# A minibinder against the ATP-binding domain of DBP9

The target was the helicase ATP-binding domain of DBP9, an ATP-dependent RNA helicase from Eremothecium gossypii. The site was a largely hydrophobic stretch of two helices, bordered by strands and a glycine-containing loop.

Target sequence: PLALEQKRDIIAKASTGSGKTLAYLIPVVQTILEHKSTQGADRTTGTLGVVLVPTRELAQQVRVVLEKLVLYCSKDIRLLNISANVDDSVLGPLLAENPEIIISTPSQLVKILEGKHLQTISLRDLRFLVIDEVDLILTFGYQEDLLKISQYLPLKKNLQAFLMSATLNEEIQELKTKFCRSPAIL

Starting binder, 65 residues: QFSLKDFLKNRSEESYMKYLRFARDFFYEFLSESGGLDEEEIEEELEEFMELLVAIAEVMFERNN

The predicted pose of the binder on its target:
């Protein structure tokens, strides 16, 4: 078969609003399902998708949408919003289950990646990174957190990045260089 | 009964159209459940969503012969 991994990164200029979140979540879920089909049922080794958002409220909104979408999937896709208001003692065991998709603010993900948690998370198998509301993420001062996260990512040829922003400016061009190879600009 | 799994197995034009139809219906249902939008506003959001989804799909998916 000719199922090549011709994965282009995507930078999309989109107005603010939660409705367009689905436009990237559906293709992301589709690709995770493709990956699980080719890997067999028992070869899951890490998280496949990360969605970075600027606020805990948006993280919860994304989780709700993903929960609804996963109901249409024949395979279990485990989701975890690590920015939710849950106790660390509950979060650790959930991370140990290797959720396929993690939803987080940048700072909370850095805390997990750098922390001395018994149940760390590995991004070495990551296939998708979504950074939603990039202009707000930058306004909130998450630039350093994004740079730290970039150090844990697999090679760019094995990763597909989606950058979603209402505006495109010079700071976003730096993120383009850091996270993307040959992005399609929509 | 519609499944994302069917698209994985067959990347033909037929399966792609089923994928787009599924995505459209799912998003319409999501907007309807959220409330706060009248029918005209829903149609506008749906149109923008479908444009973005198609653009993403054209980057992500190859056609099968």
């Amino acid at each position: 078969p000719l199922a090549l991994e011709q994965k282009r990164d995507i930078i999309a200029k989109a107005s603010t609003g939660s409705g367009k979140t689905l436009a990237y979540l559906i293709p992301v879920v589709q690709t995770i399902l493709e990956h699980k089909s080719t890997q067999g049922a028992d070869r899951t080794t890490g998280t496949l998708g990360v969605v970075l958002v600027p606020t805990r409220e948006l993280a919860q909104q994304v989780r709700v949408v993903l929960e609804k979408l996963v109901l249409y999937c024949s395979k279990d896709i485990r989701l975890l919003n690590i920015s939710a208001n849950v106790d660390d003692s509950v979060l650790g065991p959930l991370l140990a289950e290797n959720p396929e998709i993690i939803i987080s603010t940048p700072s909370q993900l850095v805390k997990i990646l750098e922390g001395k948690h018994l149940q760390t998370i590995s991004l070495r198998d990551l296939r998708f990174l979504v950074i939603d509301e990039v202009d707000l993420i930058l306004t909130f001062g998450y630039q350093e957190d994004l740079l730290k996260i970039s150090q844990y990512l697999p090679l760019k040829k094995n990763l597909q990045a989606f950058l979603m922003s209402a505006t495109l400016n010079e700071e976003i061009q730096e993120l383009k260089t850091k996270f993307c190879r040959s992005p399609a600009i929509l | 009964q519609f499944s994302l799994k069917d698209f994985l197995k067959n990347r033909s034009e037929e399966s792609y159209m089923k994928y787009l139809r599924f995505a459209r219906d799912f998003f319409y249902e999501f907007l309807s459940e959220s409330g706060g939008l009248d029918e005209e506003e829903i149609e506008e959001e749906l149109e923008e969503f479908m444009e973005l989804l198609v653009a993403i799909a054209e980057v992500m998916f190859e056609r099968n012969n």

The binder had three helices. The first lay near target Gln30, the second set aromatic rings against target Leu22, Leu69 and Tyr72, and the third ran over target Ala23 and Pro27 toward the strands.

Every structure and every effect on binding described here was computed, not measured. Each round tested a mutation on the template, meaning the best design up to that point.

## The target's glycine loop and the binder's N-terminus

The first round tried F27Y, in the second helix, and predicted binding rose. Binder Phe27 had rested against target Gly19 and Leu22. Tyrosine kept those contacts and added a hydrogen bond to the Gly19 backbone, suggesting that an exposed loop backbone suited a ring with a polar tip. The mutation entered the template.

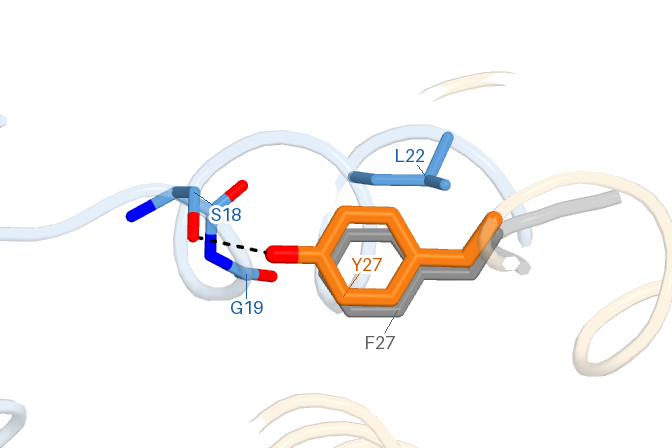
F27Y beside target Ser18, Gly19 and Leu22, with the old side chain in gray, the new one in orange and target residues in blue. Each close-up shows one of several predicted models, with close polar atoms joined by dashes; some don't hold up in repeat predictions, and the text doesn't count them.

With F2Y, in the N-terminal loop, the binder was predicted to bind more weakly than the template. Binder Phe2 had only grazed target Tyr72, and tyrosine found no lasting partner. The hydrogen bond from binder Tyr27 to target Gly19 also disappeared, which may have contributed.

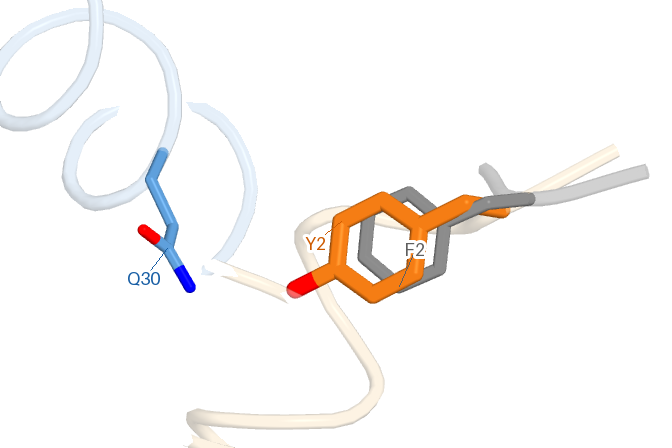
F2Y, shown with target Gln30.

Modelled binding held with F49R, in the third helix. Binder Phe49 had covered target Gly19, Leu22 and Ala23, whereas arginine touched only Gly19 and hydrogen-bonded to its backbone. The polar gain perhaps offset the lost hydrophobic contact, and the template kept phenylalanine.

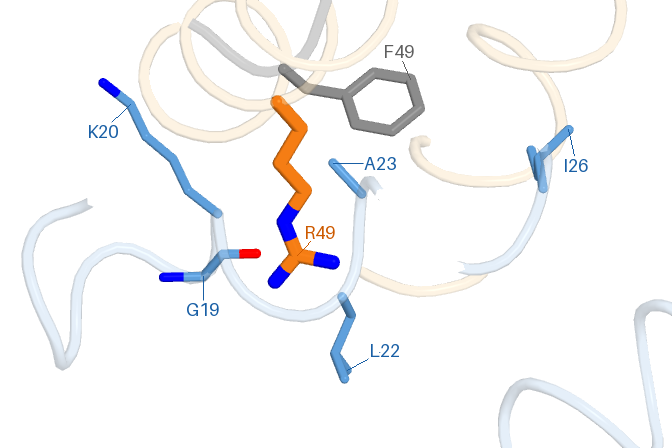
F49R among target Gly19, Lys20, Leu22, Ala23 and Ile26.

## The surface around target Pro27

The complex bearing Y19L was likely no different in strength from the template's. Leucine, in the second helix, met target Ile26 and Gln30 just as binder Tyr19 had, so an aliphatic side chain apparently sufficed for that packing. Tyrosine stayed.

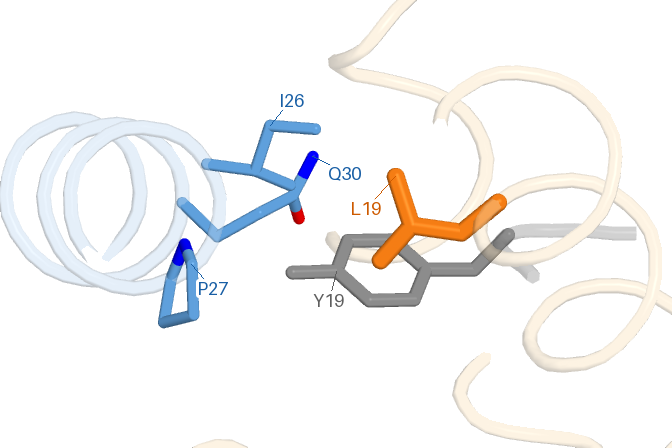
Y19L next to target Ile26, Pro27 and Gln30.

The predicted affinity of the M60F variant came out behind. Binder Met60, late in the third helix, had touched target Pro27, Gln160 and Phe162, and the ring added Thr31. However, binder Leu53 lost target Pro27 and binder Tyr27 lost its hydrogen bond. A rigid ring may have disturbed the seating that flexible methionine allowed.

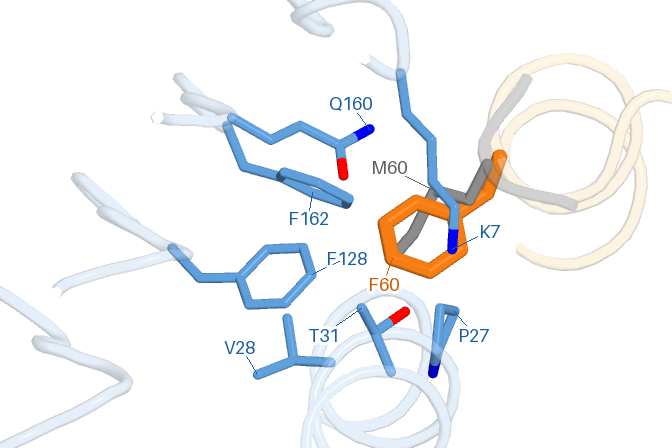
M60F with target Pro27, Thr31, Phe128, Gln160 and Phe162.

L53F came next, and modelled binding rose sharply. Binder Leu53, midway along the third helix, had lain against target Ala23 and Pro27. Phenylalanine kept both and reached Ile26. These nonpolar residues probably offered more surface than leucine could cover, leaving room for a broad ring. L53F was carried forward.

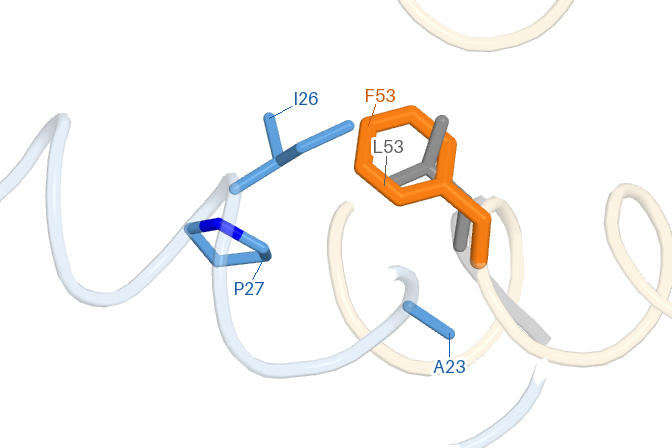
L53F against target Ala23, Ile26 and Pro27.

The V59I binder was expected to bind more strongly than the template. Binder Val59 had touched target Ile10 and Ala184 on the strands, while isoleucine touched only Ile10, so the local contacts did not explain the gain. Elsewhere, binder Tyr19 acquired a hydrogen bond to the backbone of target Ile26, and binder Leu4 reached target Cys73. This mutation was kept too.

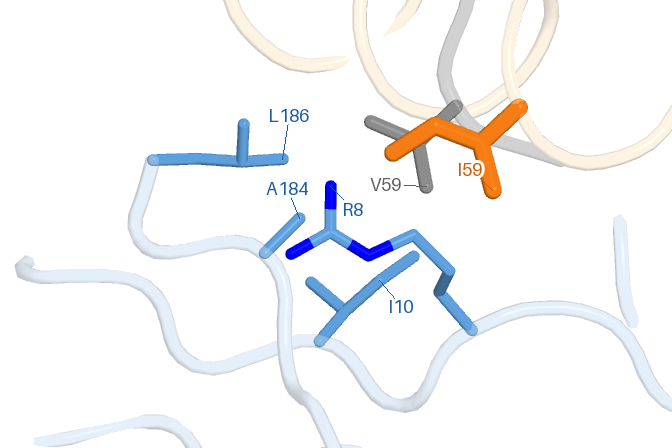
V59I near target Arg8, Ile10, Ala184 and Leu186.

## The first two helices, from target Gln30 to Tyr72

Predicted binding worsened with F7H, in the first helix. Histidine still met target Gln30, as binder Phe7 had, but binder Ser3 lost its hydrogen bond to the target Tyr72 backbone, and binder Leu4 and Lys5 left target Cys73. The smaller, more polar ring may have supported the N-terminal segment less well.

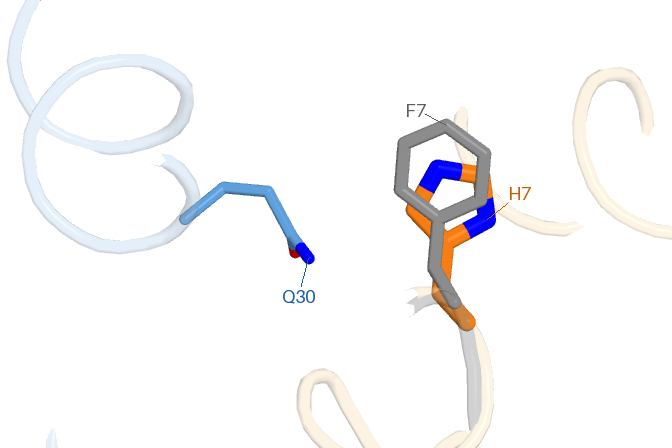
F7H beside target Gln30.

The complex bearing A23L was likely far looser than the template's. Binder Ala23, in the second helix, had only brushed target Ile26. With leucine the binder could not be placed reliably, so there were no new contacts to read. A lack of room for the larger side chain was a plausible cause.

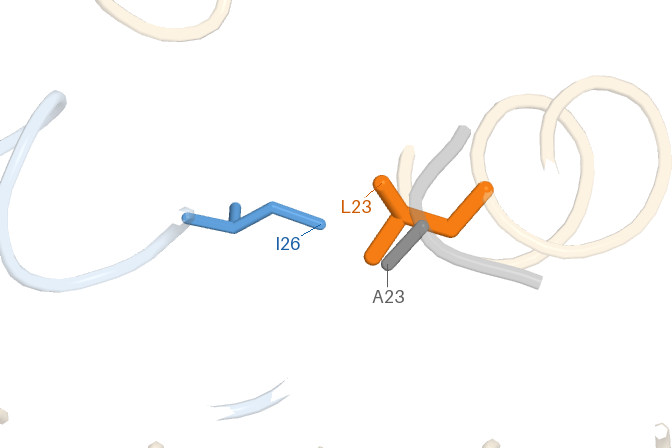
A23L, shown with target Ile26.

For F26Y, computed affinity fell behind the template's. Binder Phe26 sat among target Leu22, Lys68, Leu69 and Tyr72. Tyrosine retained them all and hydrogen-bonded to the Leu69 backbone, while binder Lys5 lost target Cys73 and binder Leu52 lost target Leu186. In this mostly nonpolar hollow, the new bond may not have repaid the cost of burying a hydroxyl.

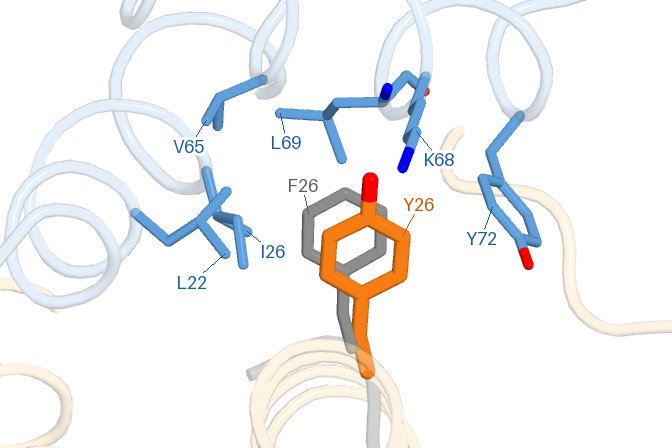
F26Y among target Leu22, Ile26, Val65, Lys68, Leu69 and Tyr72.

The next round tried Y19F, and modelled binding dropped. Phenylalanine preserved the packing with target Ile26 and Gln30 but could not make binder Tyr19's hydrogen bond to the Ile26 backbone. That bond had appeared only with V59I, which could explain why the earlier Y19L had removed the hydroxyl at no apparent cost.

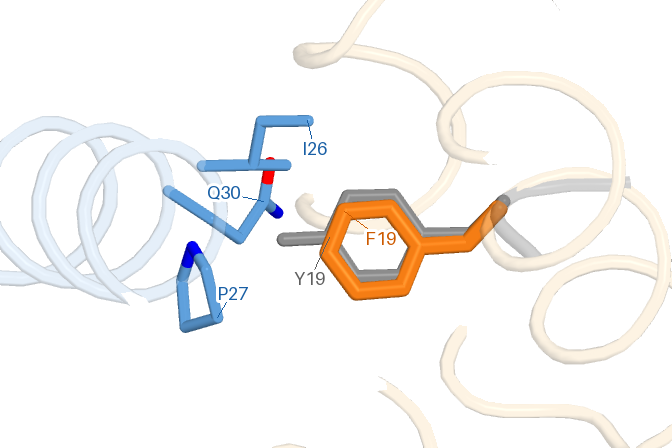
Y19F next to target Ile26, Pro27 and Gln30.

With E29F, in the second helix, the binder was predicted to bind much more weakly. Binder Glu29 had been at the fringe of target Tyr72, and the ring made no persistent contact. Binder Ser3 and Leu4 both lost their hydrogen bonds to Tyr72, and Leu4 its packing there, so the added bulk may have displaced the N-terminal segment.

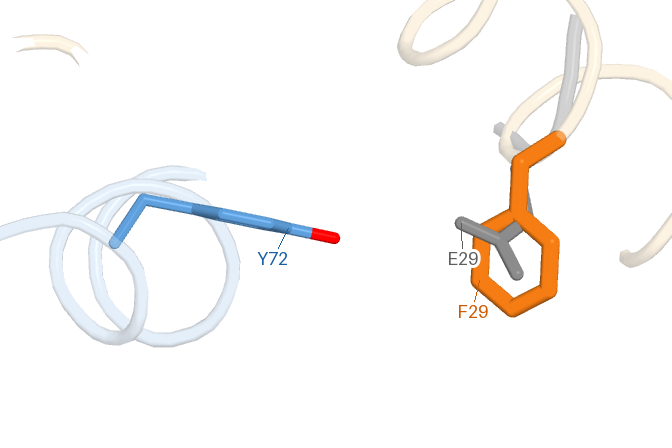
E29F near target Tyr72.

## The strand edge, the second helix and the binder's tip

Predicted binding improved with I56V, in the third helix. Binder Ile56 had contacted target Ile10, Ala23, Tyr24 and Pro27. Valine kept all but Ala23, and binder Phe49 gained target Lys20. Removing a carbon while staying branched and hydrophobic perhaps let the helix settle more comfortably. I56V joined the template.

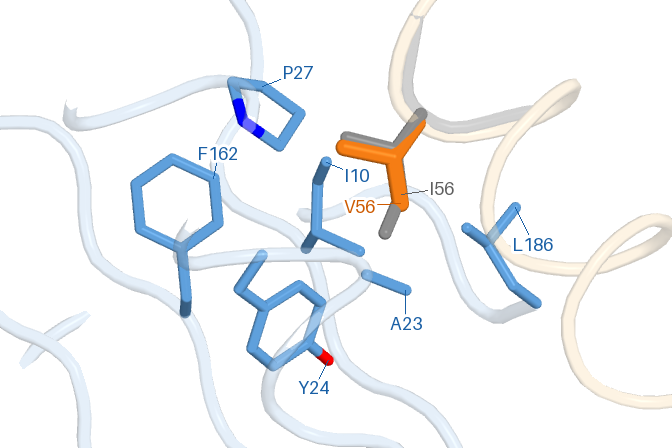
I56V among target Ile10, Ala23, Tyr24, Pro27, Phe162 and Leu186.

The complex bearing F30L was likely much looser. Binder Phe30, in the second helix, had spanned target Ser18, Gly19, Leu22 and Val65. Leucine kept only Val65 and picked up Lys68, and the binder's first helix lost contacts with target Tyr72 and Cys73. The ring's reach seemed necessary to bridge the target's loop and helices.

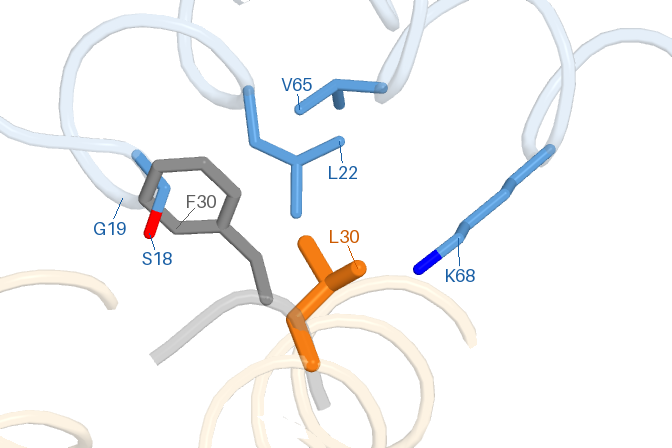
F30L with target Ser18, Gly19, Leu22, Val65 and Lys68.

The expected affinity of the M17E variant came out below the template's. Neither side chain, early in the second helix, engaged the target consistently. Binder Tyr19 lost its hydrogen bond and binder Lys5 left target Cys73, so the effect was presumably indirect.

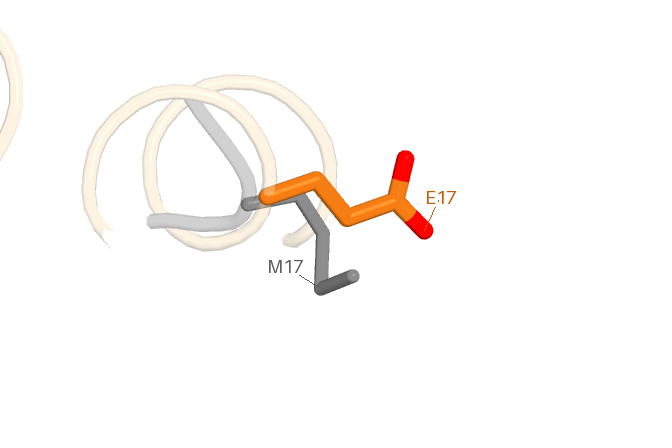
M17E, with no target residue close enough to be drawn.

When F26M was tried, modelled binding dropped. Of binder Phe26's partners, methionine kept target Leu22 and Leu69 but gave up Val65, Lys68 and Tyr72. A new salt bridge from binder Glu29 to target Lys68 did not compensate. Taken with F26Y, this suggested that the hollow preferred a full ring without a polar group.

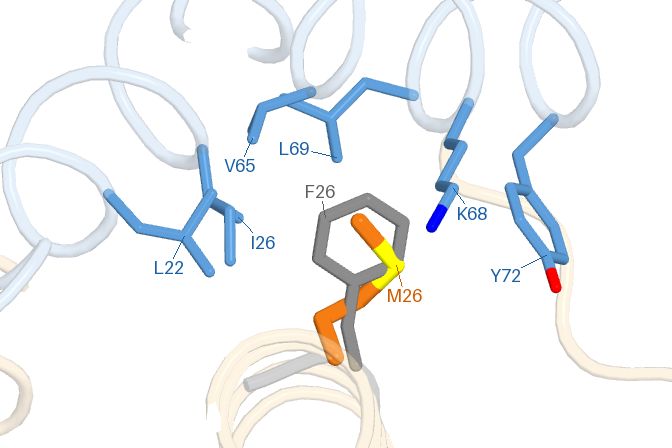
F26M among target Leu22, Ile26, Val65, Lys68, Leu69 and Tyr72.

The Q1S binder was predicted to bind about as strongly as the template. Neither glutamine nor serine at the tip of the chain held any regular contact with the target, and glutamine was retained.

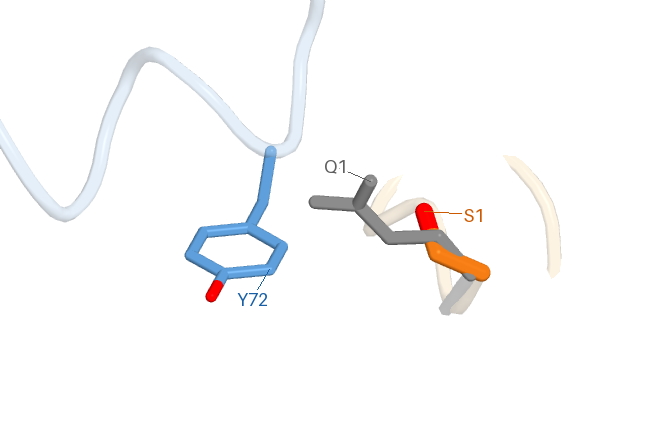
Q1S, shown with target Tyr72.

## The assembled interface

The best design carried F27Y+L53F+I56V+V59I. It was predicted to bind far better than the starting binder, with a confidently modelled interface.

Final binder: QFSLKDFLKNRSEESYMKYLRFARDFYYEFLSESGGLDEEEIEEELEEFMELFVAVAEIMFERNN

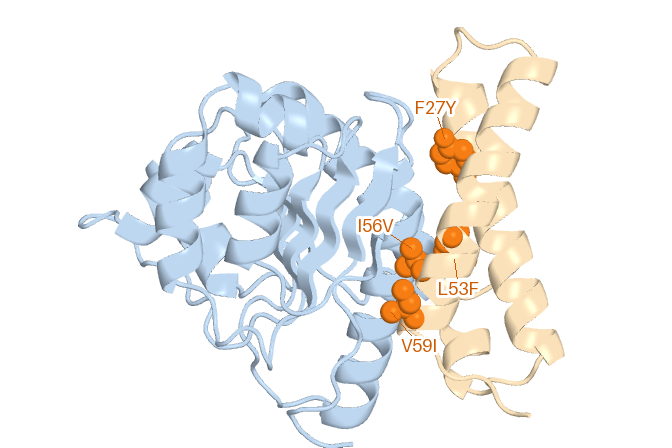
The whole final complex, with the target in pale blue, the binder in pale orange and the side chains that differ from the start as orange spheres.

The predictions favored a hydrophobic core with side chains sized to each spot. They called for phenylalanine at binder position 53, over target Ala23, Ile26 and Pro27, and at positions 26 and 30, around target Leu22 and Val65. Toward the strands, they preferred valine at binder position 56, isoleucine at 59 and methionine at 60.

Hydroxyls were favored at binder Tyr19, which reached the target Ile26 backbone, and at Tyr27, whose partner in the final model was the target Ser18 backbone. Around the rim, binder Glu33 paired with target Lys68, binder Glu45 and Glu48 with target Lys20, binder Arg11 with target Glu34, and binder Lys5 with target Asp76, although none of these charged binder residues was mutated.

The models argued against extra bulk at binder positions 23, 29 and 60, losing the ring at 26 or 30, more polar rings at 2, 7 or 26, and glutamate at 17. Several disfavored mutations also loosened the binder's N-terminal hold on target Tyr72 and Cys73, so the predictions favored side chains that fitted locally while leaving that segment in place.